Interviewer: The target is a phage protein from Ounavirinae, possibly a single domain of it: MKDLIEKHERPIYLLYKPRKTLYYVSSTGIMIKQNDDLWVTGASYISTADGKVYARPYEMFNKENWEVLDRKQALEMIKKGEITL

The starting binder is a 126-residue nanobody: QVQLQESGGGLVQAGGSLTLSCAVSGLTDDYYIIGWFRQAPGKEREFVAAIILSDGKTYYTDSVKGRFTISRDNAKNTVFLQMNSLKPEDTAVYYCAALDVLFAGLPGRPRFYGYWGQGTQVTVSS

Modelled complex:
């Protein structure tokens, strides 16, 4: 998922497939401190439904649950009713 | 280069009417929300009304419902705010702004609007 997110042209959207919820990626390559003083990279993202801000390490994005979308792809999913805003 | 330009502001007596216009250019499609916000001296910018350009769905803050009407022209390059029964408390600088329709759950939150006009003054005298 790291390469899919970091190499994607902006704007970058994330679909969480289990809930069919859409997120806007606000920052990539953020540094996240782990419990053992290790630093890992991740992304921050914003719910398009309620504006809540989230962050996680890239390793916590799995392809089974998460999909990277561009704006056109996200709009198509909204029009089909596959994402509720 | 999305650009928004407000016009139609001015001085009006309480109980009067005024129409604001927002000229919109540079959008890549009509999947945008155009919102009106206002800011009175010493106050934060507050939501007034919004319209989805693609389908005409509208949103209003409670204090303007029944008095203000938002609309768009057929070319979808001008958005209007008709303000009737104006009160001194409506005195503010009025801004139009554009929001991607993907954020349509948040039409009243100014921080997600990516493009802003320069504002037009509306003054309602008692």
């Amino acid at each position: 998922m790291k390469d899919l997110i970091e190499k994607h042209e902006r704007p970058i959207y994330l679909l969480y497939k289990p809930r069919k919820t859409l997120y806007y990626v606000s920052s990539t390559g953020i540094m996240i401190k782990q419990n053992d003083d290790l630093w890992v990279t991740g992304a921050s993202y914003i719910s398009t439904a309620d504006g809540k801000v989230y962050a996680r390490p890239y390793e916590m994005f799995n392809k089974e649950n998460w999909e990277v979308l561009d704006r056109k792809q996200a709009l198509e999913m909204i029009k089909k009713g596959e994402i509720t805003l | 280069q999305v650009q928004l330009q407000e016009s139609g502001g001015g001085l009006v007596q309480a109980g009067g009417s005024l129409t604001l216009s927002c000229a919109v250019s540079g959008l890549t499609d009509d999947y945008y929300i155009i919102g009106w916000f206002r800011q009175a001296p010493g106050k934060e910018r507050e939501f007034v009304a919004a319209i989805i350009l693609s389908d005409g769905k509208t949103y209003y803050t409670d204090s303007v419902k029944g008095r203000f009407t938002i609309s768009r022209d057929n070319a979808k390059n001008t958005v209007f705010l008709q303000m009737n029964s104006l009160k001194p408390e409506d005195t503010a600088v009025y801004y139009c702004a554009a929001l991607d329709v993907l954020f349509a759950g948040l039409p009243g939150r100014p921080r997600f609007y990516g493009y802003w006009g320069q504002g037009t003054q509306v003054t309602v005298s008692s």

How does it sit on the target?

Designer: Every structure and outcome here is computed, with nothing measured in a lab. Numbering is sequential along each chain, not by an antibody scheme.

The binder's Asp29 in CDR1 and Asp100 in CDR3 form salt bridges with target Arg71, while its Tyr31 and Tyr32 contact the same helix. In CDR3, Leu102 nestles among target Tyr13, Leu22, Arg71, Ala74 and Leu75, and Phe103 rests on target Tyr24 and Thr48. The binder's Leu106, Arg109 and Phe112 meet the target's stretch from Ile46 to Gly51.

Interviewer: The first candidate changes Tyr31 to Asn and Arg109 to Lys. The tyrosine touches target Arg71, Leu75 and Lys79, and the arginine hydrogen-bonds to the backbone of target Asp50. Would ordering it give me a better binder?

Designer: Yes, a better one by prediction, so it becomes the parent sequence, the design that further substitutions build on. Asn31 keeps a backbone hydrogen bond to target Arg71 and still lies against Leu75, but lets go of Lys79. Lys109 has no lasting contact. These losses don't explain the gain, and neither substitution can be credited alone.

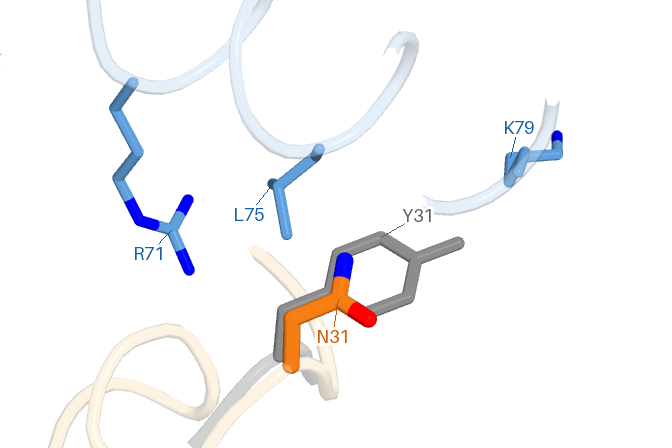
Tyr31 to Asn, with the old side chain gray, the new one orange, and target Arg71, Leu75 and Lys79 blue. Throughout, dashed lines are the polar contacts of just the one model drawn; a bond that most other predictions lack is treated as absent in the text.

Interviewer: Binder Tyr32 lies against target Arg71. Does Tyr32 to Glu reduce affinity?

Designer: Yes, predicted affinity drops sharply. Glu32 forms a salt bridge with that arginine, but binder Leu102 loses contact with target Leu22. The arginine already has two acidic partners, so a ring to lie against may be worth more than a third charge.

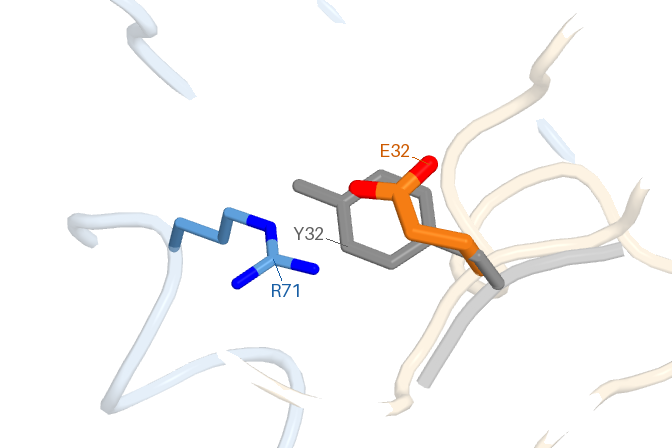
Tyr32 to Glu, beside target Arg71.

Interviewer: In the parent sequence, Phe103 touches target Tyr13 as well as Tyr24 and Thr48. Is Phe103 to His predicted to bind more strongly?

Designer: No, far more weakly, and the binder can't be placed reliably. Histidine's smaller, more polar ring probably makes a poor match for this aromatic patch.

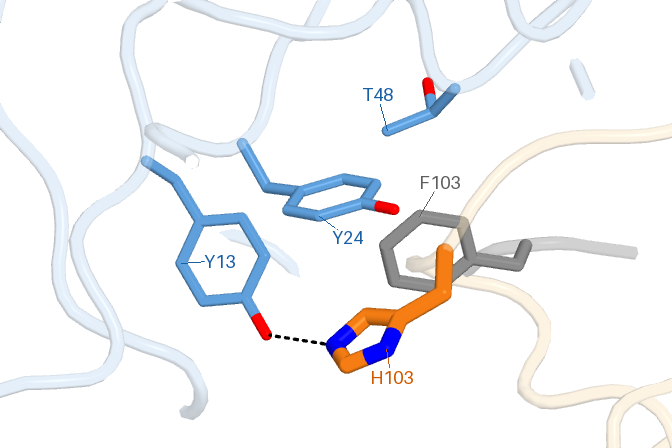
Phe103 to His, with target Tyr13, Tyr24 and Thr48.

Interviewer: Thr28 in CDR1 only grazes target Arg71. After Thr28 to Ile, does the binder hold on more or less avidly?

Designer: Apparently neither; modelled binding is about the same, and the parent sequence stays. Isoleucine also just brushes the arginine, which suggests a peripheral position.

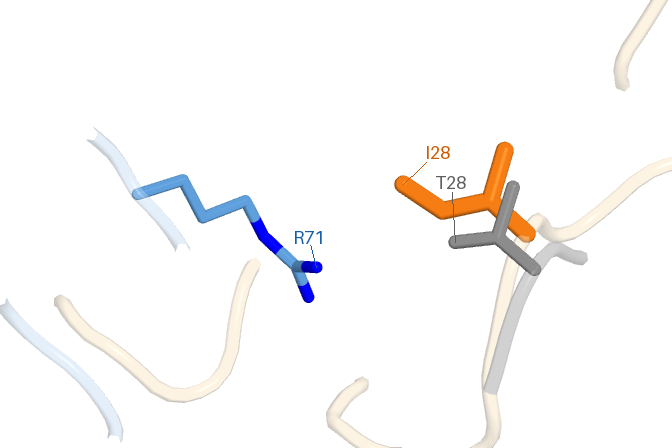
Thr28 to Ile, near target Arg71.

Interviewer: Binder Tyr32 leans on target Arg71, and binder Phe112 on target Ile46 and Gly51. Would Tyr32 to Val with Phe112 to Gly strengthen the grip?

Designer: No, the predicted grip is much weaker, with no dependable arrangement of the complex. Removing two aromatic rings probably strips packing from two parts of the site, though their shares can't be separated.

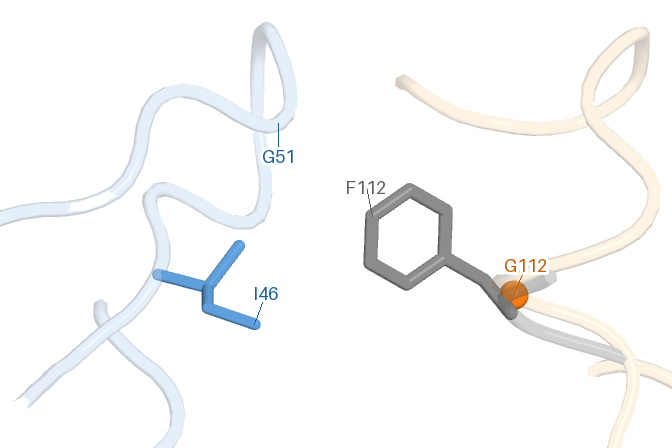
Phe112 to Gly, laid onto the parent sequence's pose, with target Ile46 and Gly51.

Interviewer: Take Leu102 to Val with Phe112 to Trp. The leucine sits between the target's helix and its Tyr13 and Leu22, and the phenylalanine covers target Ile46 and Gly51. Does this retain, exceed or fall short of the parent sequence's binding?

Designer: It falls short in the prediction. Trp112 keeps the same partners. Val102 keeps target Tyr13 and Leu75 and gains Ile78, but loses Leu22, Arg71 and Ala74. Valine may be too short to fill the pocket, although the bulkier tryptophan could also contribute.

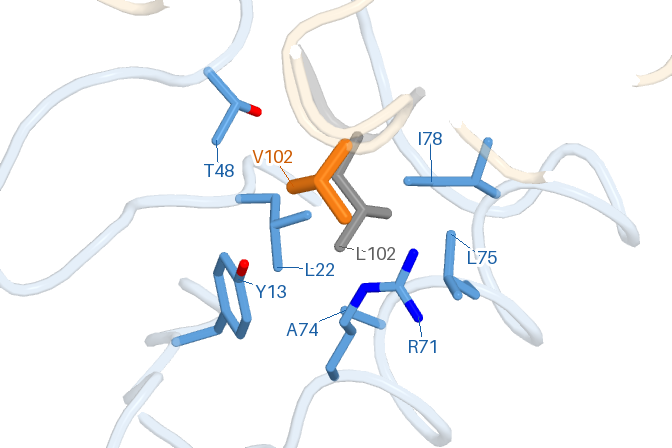
Leu102 to Val, among target Tyr13, Leu22, Arg71, Ala74, Leu75 and Ile78.

Interviewer: Now Asn31 to Val with Leu102 to Phe. The asparagine contacts target Arg71 and Leu75, and the leucine fills that same pocket. Would this be a better binder to order?

Designer: No, it is expected to be far worse, and its placement is too uncertain to read contacts from. Phenylalanine may overfill the pocket, or valine may suit CDR1 poorly.

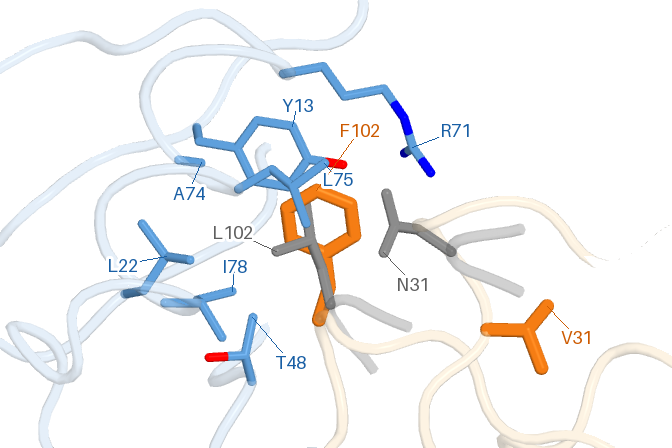
Leu102 to Phe and Asn31 to Val, with target residues including Tyr13, Leu22, Arg71 and Leu75.

Interviewer: Binder Asn31 sits against the target's helix, while Ala104 in CDR3 has no consistent contact. Does Asn31 to Asp with Ala104 to Ser reduce affinity?

Designer: Yes, computed affinity falls a long way. Asp31 keeps the asparagine's contacts and adds a salt bridge to target Lys79, and Ser104 still finds no regular partner. Binder Leu102 loses target Leu22, hinting at a shifted fit, but this pair alone can't tell us which substitution is responsible.

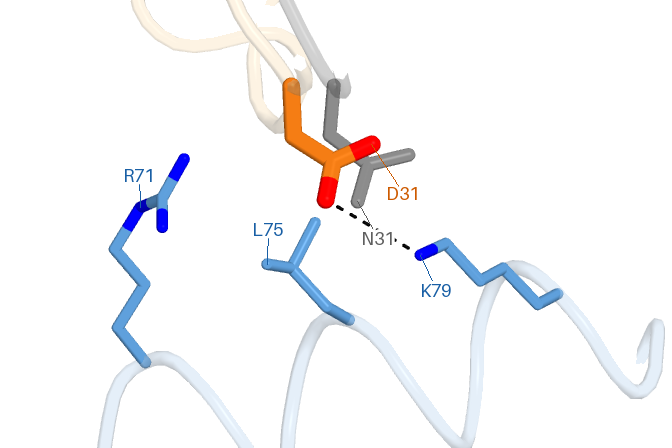
Asn31 to Asp, with target Arg71, Leu75 and Lys79.

Interviewer: Back to binder Phe103, on target Tyr13, Tyr24 and Thr48. Is Phe103 to Ile predicted to bind more strongly?

Designer: No, it is predicted to bind much more weakly, and no trustworthy pose emerges. Isoleucine is hydrophobic but branched, and histidine is flat but polar, so the patch seems to need a large, flat, nonpolar ring.

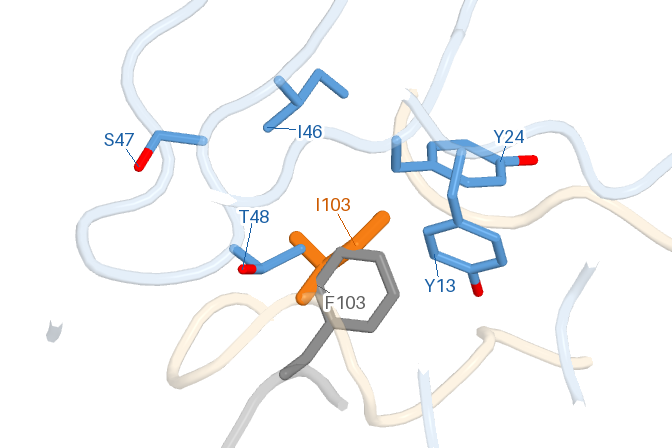
Phe103 to Ile, with target Tyr13, Tyr24, Ile46, Ser47 and Thr48.

Interviewer: Binder Asp100 lies along target Arg71 and pairs with its charge, while Gly105 in CDR3 skims target Thr48 and Ala49. After Asp100 to Val and Gly105 to Ser, is binding more or less avid?

Designer: Much less avid, as modelled, and the binder's position is uncertain. Losing the salt bridge is a plausible cause, but the serine's part is unknown.

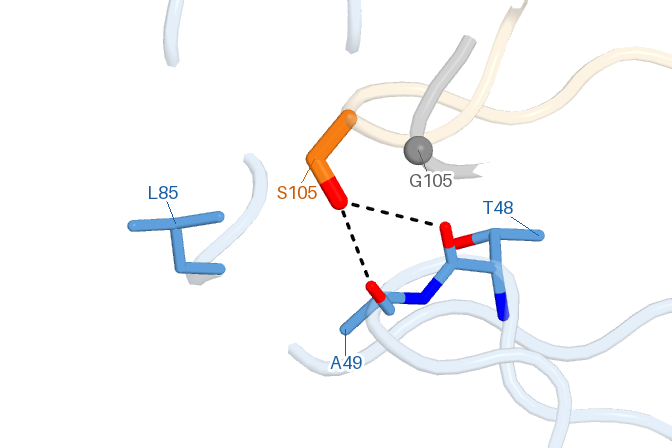
Gly105 to Ser, with target Thr48, Ala49 and Leu85.

Interviewer: Would Asn31 to Asp alone, at the contact with target Arg71 and Leu75, strengthen the grip?

Designer: No, it greatly weakens the predicted grip, so the earlier loss doesn't require Ala104 to Ser. Again the salt bridge to target Lys79 appears, and again binder Leu102 parts from target Leu22. Tyr32 to Glu loses that same contact, so extra negative charge here may pull the binder out of its best seating.

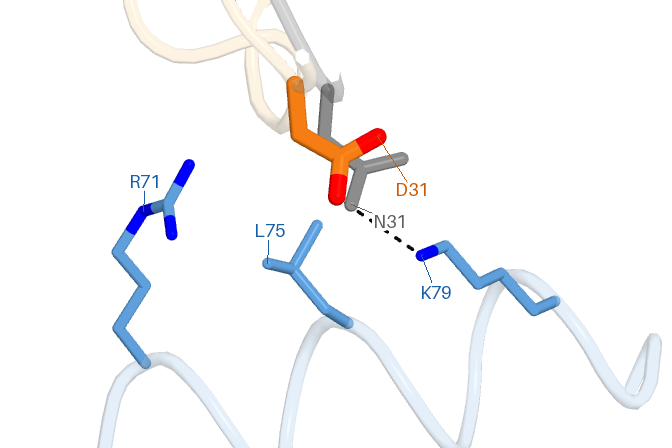
Asn31 to Asp, beside target Arg71, Leu75 and Lys79.

Interviewer: Binder Gly105 makes only glancing contact with target Thr48 and Ala49. Does Gly105 to Trp retain, exceed or fall short of the parent sequence's binding?

Designer: It falls far short by prediction, with no reliable placement. The rigid double ring may be too bulky beside this target loop.

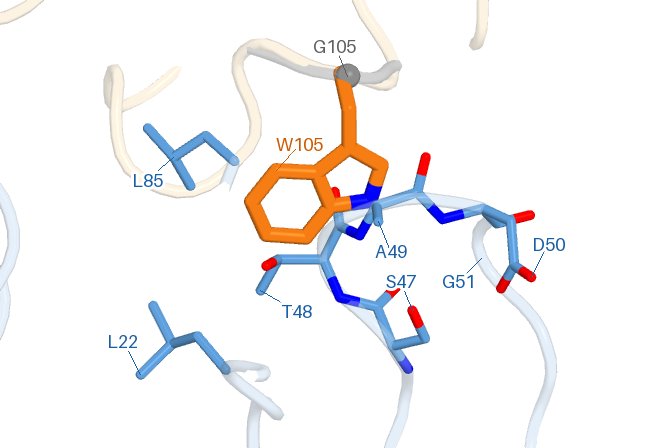
Gly105 to Trp, laid onto the parent sequence's pose, with target Leu22, Ser47 through Gly51, and Leu85.

Interviewer: Consider Asn31 to Glu with Leu106 to Pro. The asparagine meets target Arg71 and Leu75, and the leucine lies along target Thr48 through Gly51. Would ordering this get me a better binder?

Designer: No, a much worse one is predicted, and its contacts can't be trusted. Glutamate repeats the added acid in CDR1, while proline restricts the CDR3 backbone and removes the leucine's packing. Either could be responsible.

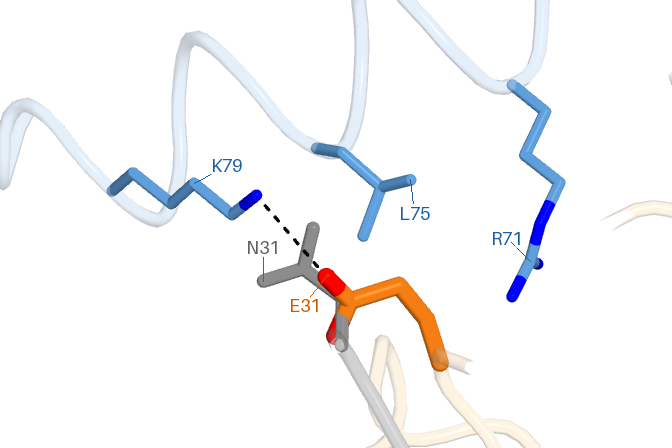
Asn31 to Glu, with target Arg71, Leu75 and Lys79.

Interviewer: Binder Phe103 rests on target Tyr13, Tyr24 and Thr48, and Arg111 in CDR3 hydrogen-bonds to the backbone of target Gly51. Does Phe103 to Leu with Arg111 to Gly reduce affinity?

Designer: Yes, modelled affinity decreases steeply. Leu103 reaches only target Thr48, Gly111 makes no stable contact, and binder Leu106 loses target Ala49. Losing both tyrosines fits the apparent need for phenylalanine, though the missing hydrogen bond or a floppier loop may matter too.

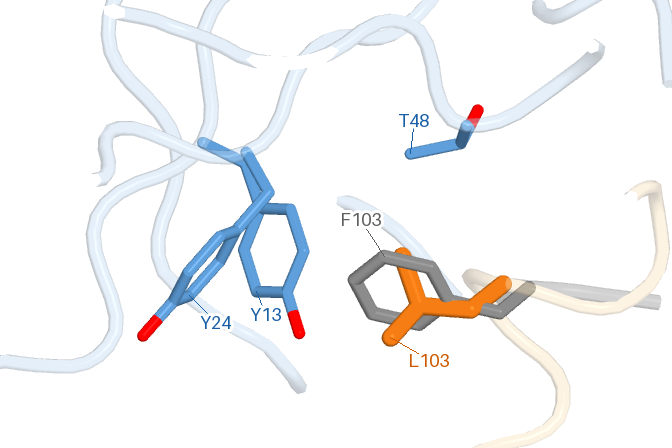
Phe103 to Leu, with target Tyr13, Tyr24 and Thr48.

Interviewer: Binder Gly105, again, hardly reaches target Thr48 and Ala49. Is Gly105 to Arg predicted to bind more strongly?

Designer: Yes, it is predicted to bind more strongly, and this candidate becomes the parent sequence. Arg105 settles against target Ala49 and Leu85, although binder Leu106 gives up target Gly51. Arginine's long, flexible chain can probably lie along a surface that rigid tryptophan cannot. No salt bridge appears, so packing is a likelier explanation than charge.

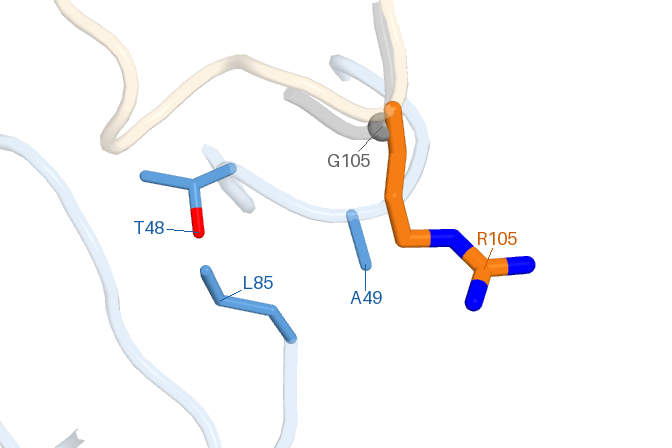
Gly105 to Arg, with target Thr48, Ala49 and Leu85.

Interviewer: In this parent sequence, Thr28 still just brushes target Arg71. After Thr28 to Ile, is binding more or less avid?

Designer: Neither, it seems; predicted binding is about level, so the threonine stays. Isoleucine again scarcely reaches the arginine, probably leaving its extra hydrophobic surface unused.

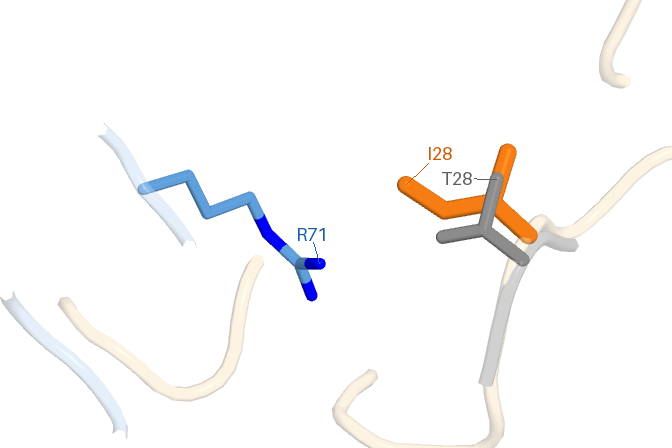
Thr28 to Ile, beside target Arg71.

Interviewer: Which design comes out best overall?

Designer: The one carrying Tyr31 to Asn, Gly105 to Arg and Arg109 to Lys. It is predicted to bind better than the starting design, with moderate confidence in the modelled interface.

Its sequence is: QVQLQESGGGLVQAGGSLTLSCAVSGLTDDNYIIGWFRQAPGKEREFVAAIILSDGKTYYTDSVKGRFTISRDNAKNTVFLQMNSLKPEDTAVYYCAALDVLFARLPGKPRFYGYWGQGTQVTVSS

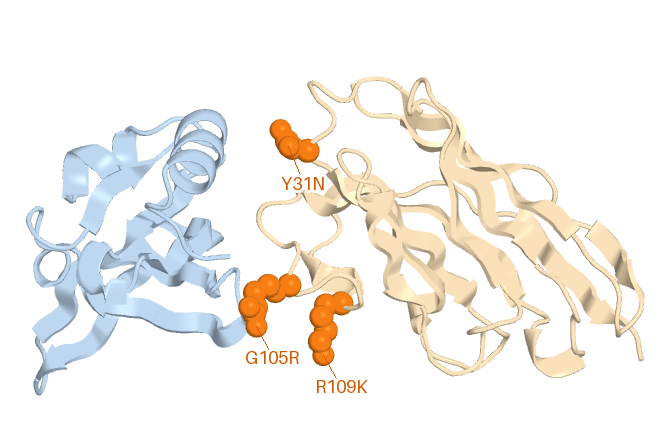
The whole final complex, with the target pale blue, the binder pale orange, and side chains that differ from the start as orange spheres.

Interviewer: So what does this target want from a binder?

Designer: The predictions favor surrounding target Arg71 with the binder's acidic Asp29 and Asp100 and aromatic Tyr32, with neutral Asn31 alongside. In CDR3 they favor leucine at 102 for the hydrophobic pocket, phenylalanine at 103 against target Tyr24 and Thr48, and a long, flexible arginine at 105 reaching target Ala49 and Leu85. The binder's Leu106 and Phe112 add nonpolar packing, and its Arg111 a hydrogen bond to the target's backbone. Binder positions 100, 102, 106, 111 and 112 change only in pairs, and 29 not at all, so their individual needs are less certain.

The predictions argue against adding acids at binder positions 31 or 32, replacing Phe103, or putting tryptophan at 105, and they show no gain from isoleucine at 28. Here they favor preserving and extending the CDR3 packing over adding salt bridges from CDR1.